# Nanobody design against a Bacteroidota cupin domain-containing protein

Target sequence: MKNFIKGISLVLALSSLVMKAQDKENKENKENKNLSIKVNKEESKDYIPAVRLLNNPDGSCTFEKGKIPTLKHLNTTTFWMSNKTEDWEKNAHPAPRRQYVITLKGNIRFKVTDGSTFIIKPGTVLLAEDLKGKGHSWDMVRSKSWERLYIPIAENADDFFVSDKDSE

Starting nanobody, numbered sequentially along the chain: QVQLVESGGGLVQAGGSLRLSCAASGSISRIDIMGWYRQAPGKQRELVAAIFRSGYIRYADSVKGRFTLSRDNAKNTVYLQMNSLKPEDTAVYYCNVDVGGFYWGQGTQVTVSS

Predicted structure:
């Protein structure tokens, strides 16, 4: 009975020490994050390559090459992953909603109204905003599947996309 | 959780008409795409018609001019008016919605006899 009571007391003491260690670690992580923010501000901007699908004023589909700055917080409602495709998705269709599409695996050629194309593969983010008209089509190029994450962008949220035309 | 209720299928003679209905209910904030697919025995499921939130409608080539998709946004409902039906239109017709994920109806049988 005494040893069991001593065991309970020891566990409580260890829990207190773990909580103190966790608090210190959290504080150090917060300070490191603040310093990282200052360094990034001085180095200007780190970016991830991106392509935006959008509509011309006449409703046709086009694209812009650009980039997304790192360390920006994007608002979304929910996101999901898919490795399934439907045959109709390979024919021209508009984006169903404003969304990021993050490719985890695959090499996908997109085609817009004037017949011009671009490639989406891991390392380049797609921003789909061609909500009108006939939209875009796509096909797989030397890949058997397309694994991707769909991230809706809240209706009024900033997407932070920087067009290559505007960043110069 | 989204529920889809399909109705309007049945048996009809060639050249006849049917009107399919699909109502979506449940936890729905916004419907981005709504429409119909079909699957005949031994064939792959194929798109019949879909309406996007923007109002854009895509039809399969085989149904253009014969089928008309319409929607009632207040009821979260789409209607497929199927005219000039052919035996080749015989299939199970499935309602489909995209609400940030895809949901499928149970399917309704359409049979077109000659």
């Amino acid at each position: 009975m005494k040893n069991f009571i001593k065991g309970i007391s020891l566990v409580l003491a260890l829990s207190s020490l773990v909580m103190k260690a966790q608090d210190k670690e959290n504080k150090e992580n917060k300070e490191n994050k603040n310093l990282s923010i200052k360094v990034n501000k001085e180095e200007s901007k780190d970016y991830i390559p991106a392509v935006r699908l959008l509509n011309n004023p006449d409703g046709s589909c086009t694209f812009e090459k650009g980039k997304i700055p790192t360390l920006k917080h994007l608002n979304t409602t929910t996101f999901w992953m898919s490795n399934k495709t439907e045959d109709w998705e390979k024919n021209a269709h508009p984006a169903p909603r404003r969304q990021y599409v993050i490719t985890l695996k695959g090499n996908i050629r997109f085609k817009v109204t004037d017949g011009s194309t671009f490639i989406i593969k891991p390392g380049t983010v797609l921003l789909a905003e061609d909500l009108k008209g006939k939209g875009h089509s796509w096909d797989m190029v030397r890949s058997k599947s397309w694994e991707r994450l769909y991230i809706p962008i809240a209706e009024n949220a900033d997407d932070f996309f920087v067009s290559d035309k505007d960043s110069e | 959780q989204v529920q889809l209720v399909e109705s309007g299928g049945g048996l009809v003679q060639a050249g006849g008409s049917l009107r399919l209905s699909c109502a979506a209910s449940g936890s729905i904030s916004r419907i981005d795409i709504m429409g119909w697919y079909r699957q005949a025995p031994g064939k792959q499921r194929e798109l019949v018609a879909a309406i996007f939130r923007s109002g854009y409608i895509r039809y399969a080539d085989s149904v253009k001019g014969r089928f008309t998709l319409s929607r009632d946004n207040a009821k979260n409902t789409v209607y497929l008016q199927m005219n000039s039906l052919k035996p080749e239109d015989t299939a199970v017709y499935y309602c489909n919605v995209d609400v940030g994920g895809f949901y499928w109806g149970q399917g309704t049988q359409v049979t077109v006899s000659s």

All structures and binding effects described here were computed, and none was measured.

## 1. Y56E

Basically, Y56E pushed predicted binding downward. The binder's Y56, in CDR2, had rested against the target's P94, G133 and K134. With glutamate there, the nanobody could not be placed reliably. A small charged group was probably a poor substitute for the ring, even near a lysine.

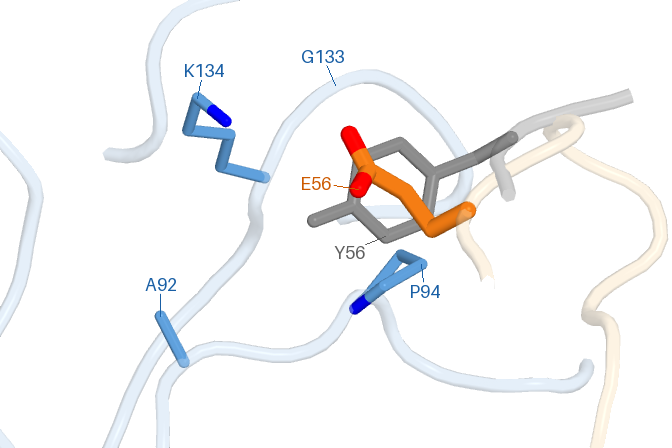
Y56E near target A92, P94, G133 and K134, with the old side chain gray, the new one orange and target residues blue. Each close-up shows one of several predicted models, with close polar atoms joined by dashes; the text follows the consensus of the predictions, so the two can differ.

## 2. R53I and Y56F

For this CDR2 pair, the prediction against the target was strongly favorable. The binder's R53 had formed a salt bridge with target E155, whereas I53 only grazed P96. F56 kept the target's P94 and K134 and exchanged G133 for H93. A less polar ring may have suited that patch, but the swaps could not be credited separately. Both entered the baseline.

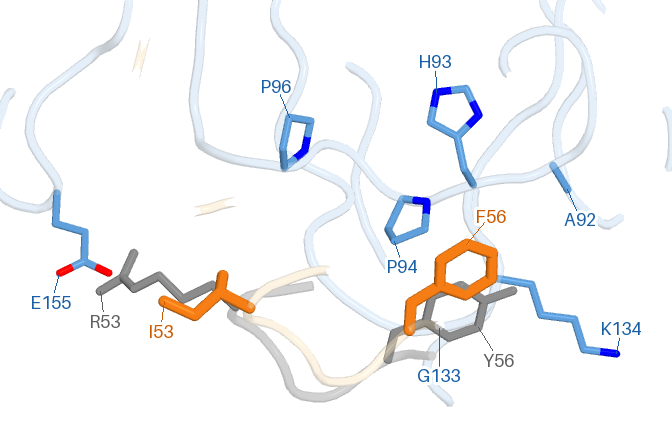
R53I and Y56F near target H93, P94, P96, K134 and E155.

## 3. D32S

The model suggested that D32S left affinity far lower than before. In CDR1, the binder's D32 had touched target P96 and R97 and made a salt bridge with the arginine. Serine kept only P96, apparently too short to engage R97.

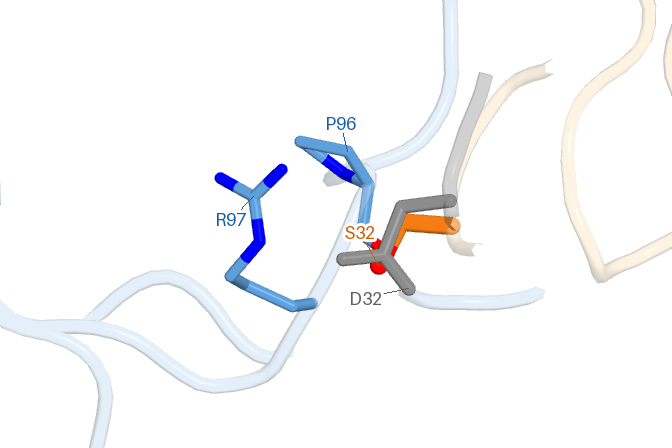
D32S beside target P96 and R97.

## 4. F52Y

F52Y moved predicted binding downward. The binder's CDR2 residue F52 had nestled among target W88, H93, P94 and P96. Tyrosine kept the prolines and reached A95 but lost W88 and H93, suggesting that its hydroxyl fitted poorly. A salt bridge from binder R45 to target E86 also disappeared.

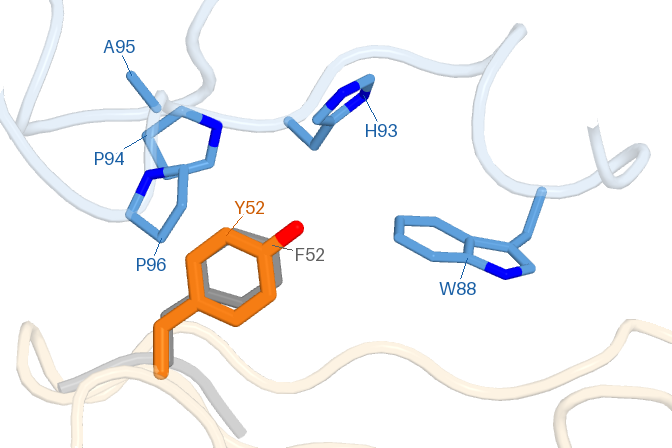
F52Y among target W88, H93, P94, A95 and P96.

## 5. R58Y and G100L

The computed verdict on R58Y with G100L was favorable. In CDR2, R58 had hydrogen-bonded to the backbone of target A92; Y58 instead lay against W88 and N91. In CDR3, G100 had only skimmed the target, while leucine settled onto its T78, W80 and P152. Either added surface could have helped by covering a tryptophan. Both swaps joined the baseline.

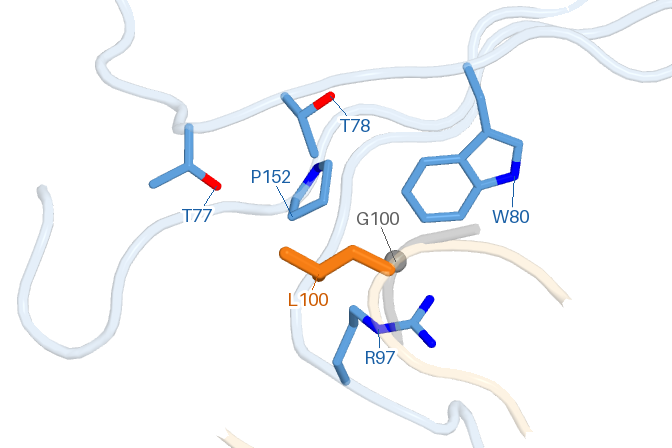
G100L near target T77, T78, W80, R97 and P152.

## 6. F56L

According to the model, F56L left affinity far below the baseline. The binder's phenylalanine had spanned target H93, P94 and K134, but leucine reached only P94. Hydrophobicity alone seemed insufficient without the breadth of a ring.

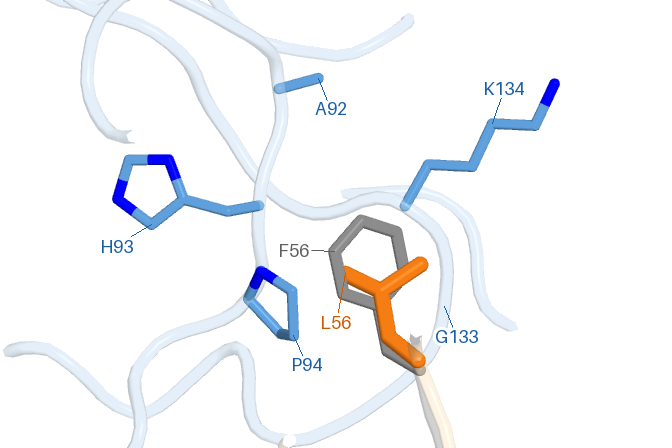
F56L near target H93, P94 and K134.

## 7. F52V and S54F

Together, F52V and S54F drove predicted binding sharply downward. Valine replaced the ring that had met target W88, H93, P94 and P96, while phenylalanine replaced a CDR2 serine that had just brushed P94 and L131. No dependable arrangement of the complex emerged. Lost packing, new crowding or both could have been responsible.

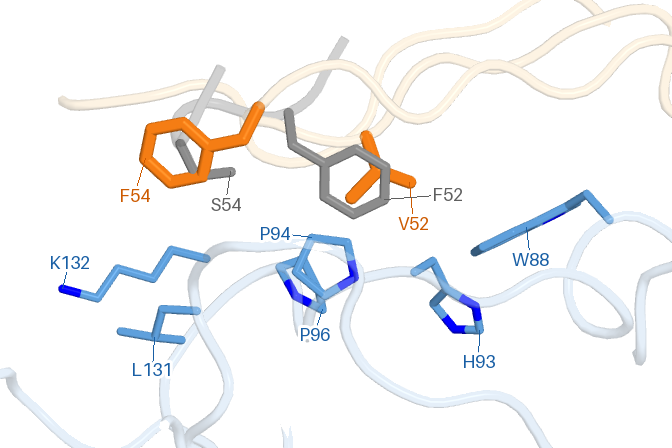
F52V and S54F near target W88, H93, P94, P96, L131 and K132.

## 8. L100N

L100N was predicted to be unfavorable. Asparagine retained leucine's contacts with target T78, W80 and P152 and added a hydrogen bond to T77, while binder Y58 lost target N91. The new bond perhaps failed to repay the cost of stripping water from an amide on a largely nonpolar patch.

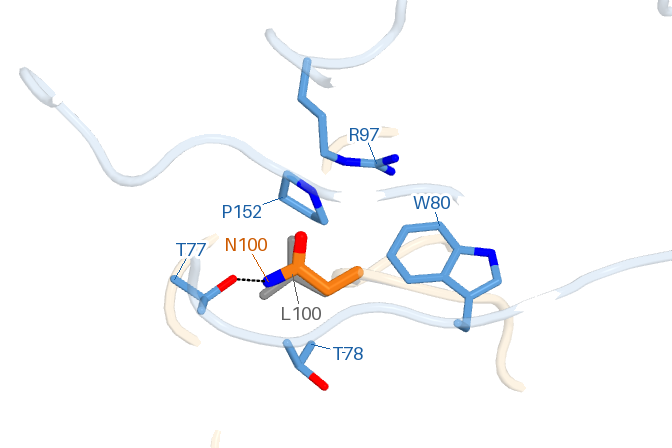
L100N near target T77, T78, W80 and P152.

## 9. F52M

The model put affinity lower after F52M. Methionine touched the same target residues as phenylalanine, but the surroundings changed. The binder's D32 lost target P96, F56 lost K134, and framework Y37 gave up its hydrogen bond to W88 while gaining contact with E86. A rigid ring may have supported the interface better than a flexible chain.

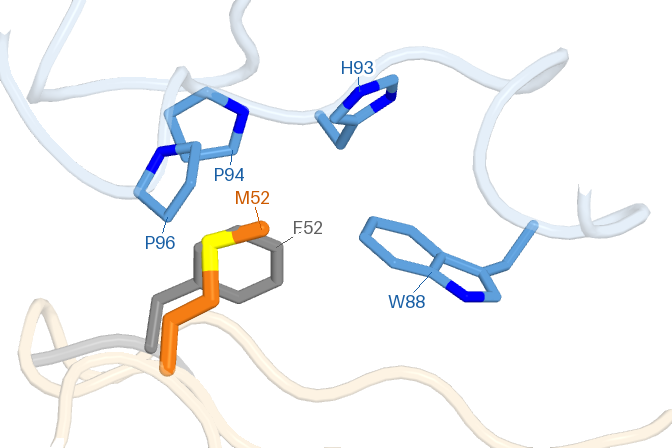
F52M among target W88, H93, P94 and P96.

## 10. I53G and L100H

Basically, I53G with L100H lowered predicted binding. Glycine gave up isoleucine's faint contact with target P96. Histidine lost leucine's hold on W80 and P152 and scarcely reached T78. Binder Y37 also switched its hydrogen bond from target W88 to E86. The lost CDR3 packing was a plausible cause, though a more flexible CDR2 could have contributed.

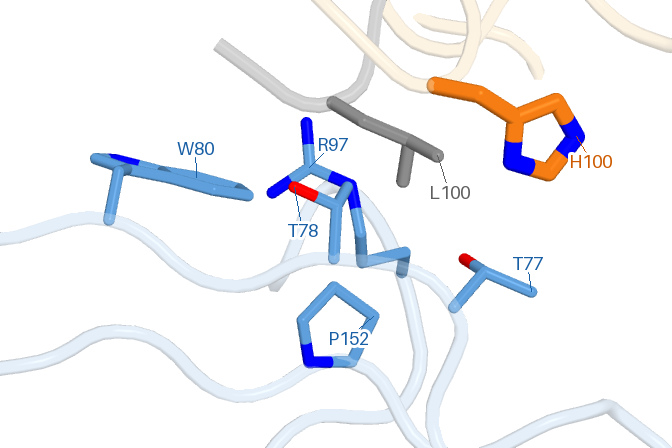
L100H near target T78, W80 and P152.

## 11. D32E and F56Y

For D32E with F56Y, the prediction was strongly unfavorable. E32 preserved aspartate's contacts, including the salt bridge to target R97. Y56 kept phenylalanine's partners and added a hydrogen bond to the backbone of target A92. Elsewhere, binder R30 gained a salt bridge to target E155, and binder Y58 lost N91. These contacts did not explain so large a drop.

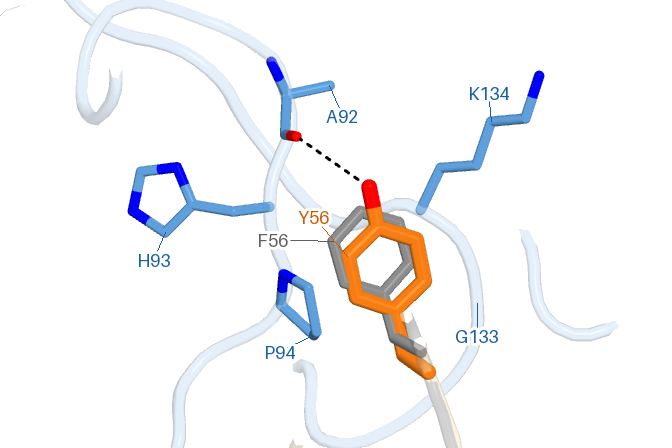
F56Y near target A92, H93, P94 and K134.

## 12. F52A

The model suggested that F52A left affinity far lower, and it found no trustworthy placement for the nanobody. A methyl group presumably could not fill the space among target W88, H93, P94 and P96. This single swap showed that shrinking the binder's F52 was enough to unsettle the modelled complex.

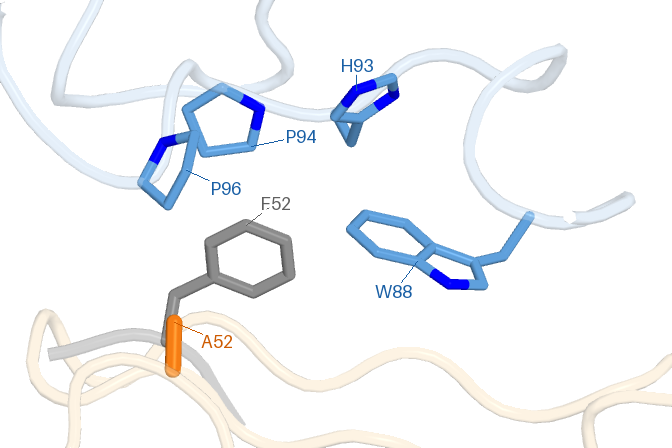
F52A among target W88, H93, P94 and P96.

## 13. L100I

L100I pushed predicted binding downward. Isoleucine kept target P152 and touched R97 but lost T78 and W80. The nanobody shifted, and its Y37 lost the hydrogen bond to target W88. Isoleucine is as large as leucine but branches nearer the backbone, so shape probably mattered.

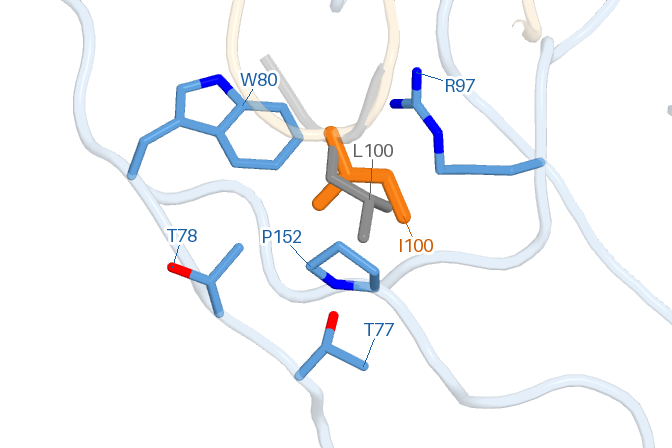
L100I near target T78, W80, R97 and P152, with the old binder laid onto the new pose.

## 14. D32Y

The computed effect of D32Y was favorable. Tyrosine gave up the salt bridge to target R97 but still lay against both P96 and R97. Aromatic rings can stack with proline and arginine, so this result, alongside D32S, suggested that engaging R97 mattered more than carrying a negative charge.

Elsewhere, binder R30 gained a salt bridge to target E155, Y37 moved its hydrogen bond from target W88 to E86, and L100 lost target T78. D32Y entered the baseline.

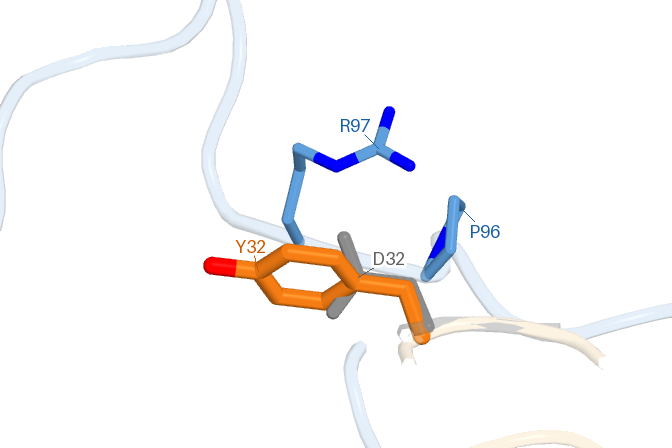
D32Y beside target P96 and R97.

## 15. R30S and Y58G

The model left affinity far below the baseline after R30S with Y58G. In CDR1, serine lost arginine's salt bridge to target E155, and in CDR2, glycine lost tyrosine's contact with W88. Neither new residue touched the target consistently. The nanobody shifted and its Y37 let go of target E86, but the blame could not be divided between the swaps.

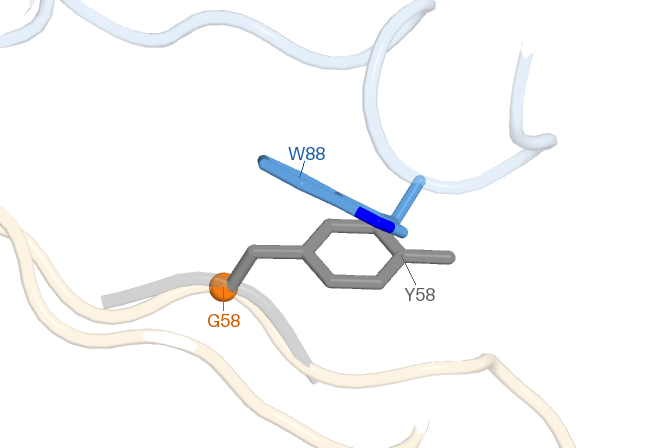
Y58G beside target W88, with the old binder laid onto the new pose.

## 16. S54Y and F56Q

S54Y with F56Q sent predicted binding downward. Y54 leaned on target L131 and K132, which serine had hardly reached. Q56 kept P94 and K134 but traded H93 for G133, and binder F52 lost H93 too. Binder Y37 and Y58 gained hydrogen bonds to target W88 and N91, respectively. These gains may not have offset the loss of aromatic packing around H93.

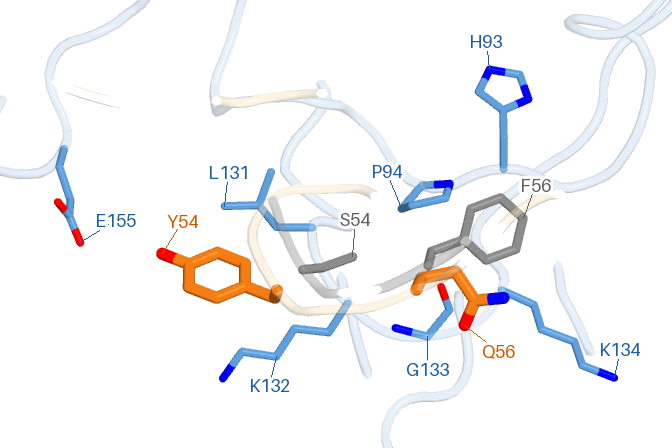
S54Y and F56Q near target H93, P94, L131, K132, G133 and K134.

## What this target wants

The best design was mutant 14, carrying D32Y, R53I, Y56F, R58Y and G100L. Its predicted binding was far better than the starting nanobody's, and its interface was modelled with confidence.

Final sequence: QVQLVESGGGLVQAGGSLRLSCAASGSISRIYIMGWYRQAPGKQRELVAAIFISGFIYYADSVKGRFTLSRDNAKNTVYLQMNSLKPEDTAVYYCNVDVLGFYWGQGTQVTVSS

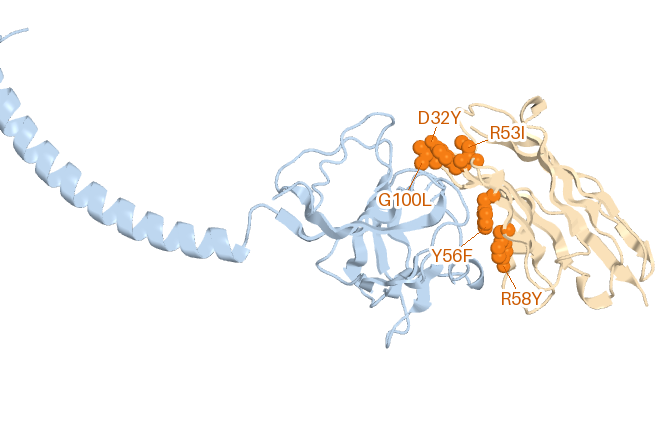
The final complex, with the target pale blue, the binder pale orange and side chains that differ from the start as orange spheres.

The predictions favored aromatic rings along the target's H93 to R97 loop. Phenylalanine at binder position 52 beat every replacement tried. Position 56 did best with phenylalanine against target H93, P94 and K134, although its advantage over tyrosine was never isolated. Position 32 favored tyrosine over aspartate, and aspartate over serine.

The target's tryptophans offered further footholds, with binder L47 and Y58 on W88, and L100 and F102 on W80. Leucine was preferred at position 100, while Y58 was never tested alone. Polar support came from binder R30, Y37 and D98, paired with target E155, E86 and R97, respectively.

The predictions argued against shrinking residue 52, removing the ring at 56, shortening residue 32, or putting an amide or an early-branching side chain at 100. An extra hydrogen bond or salt bridge was no guarantee of a better predicted design.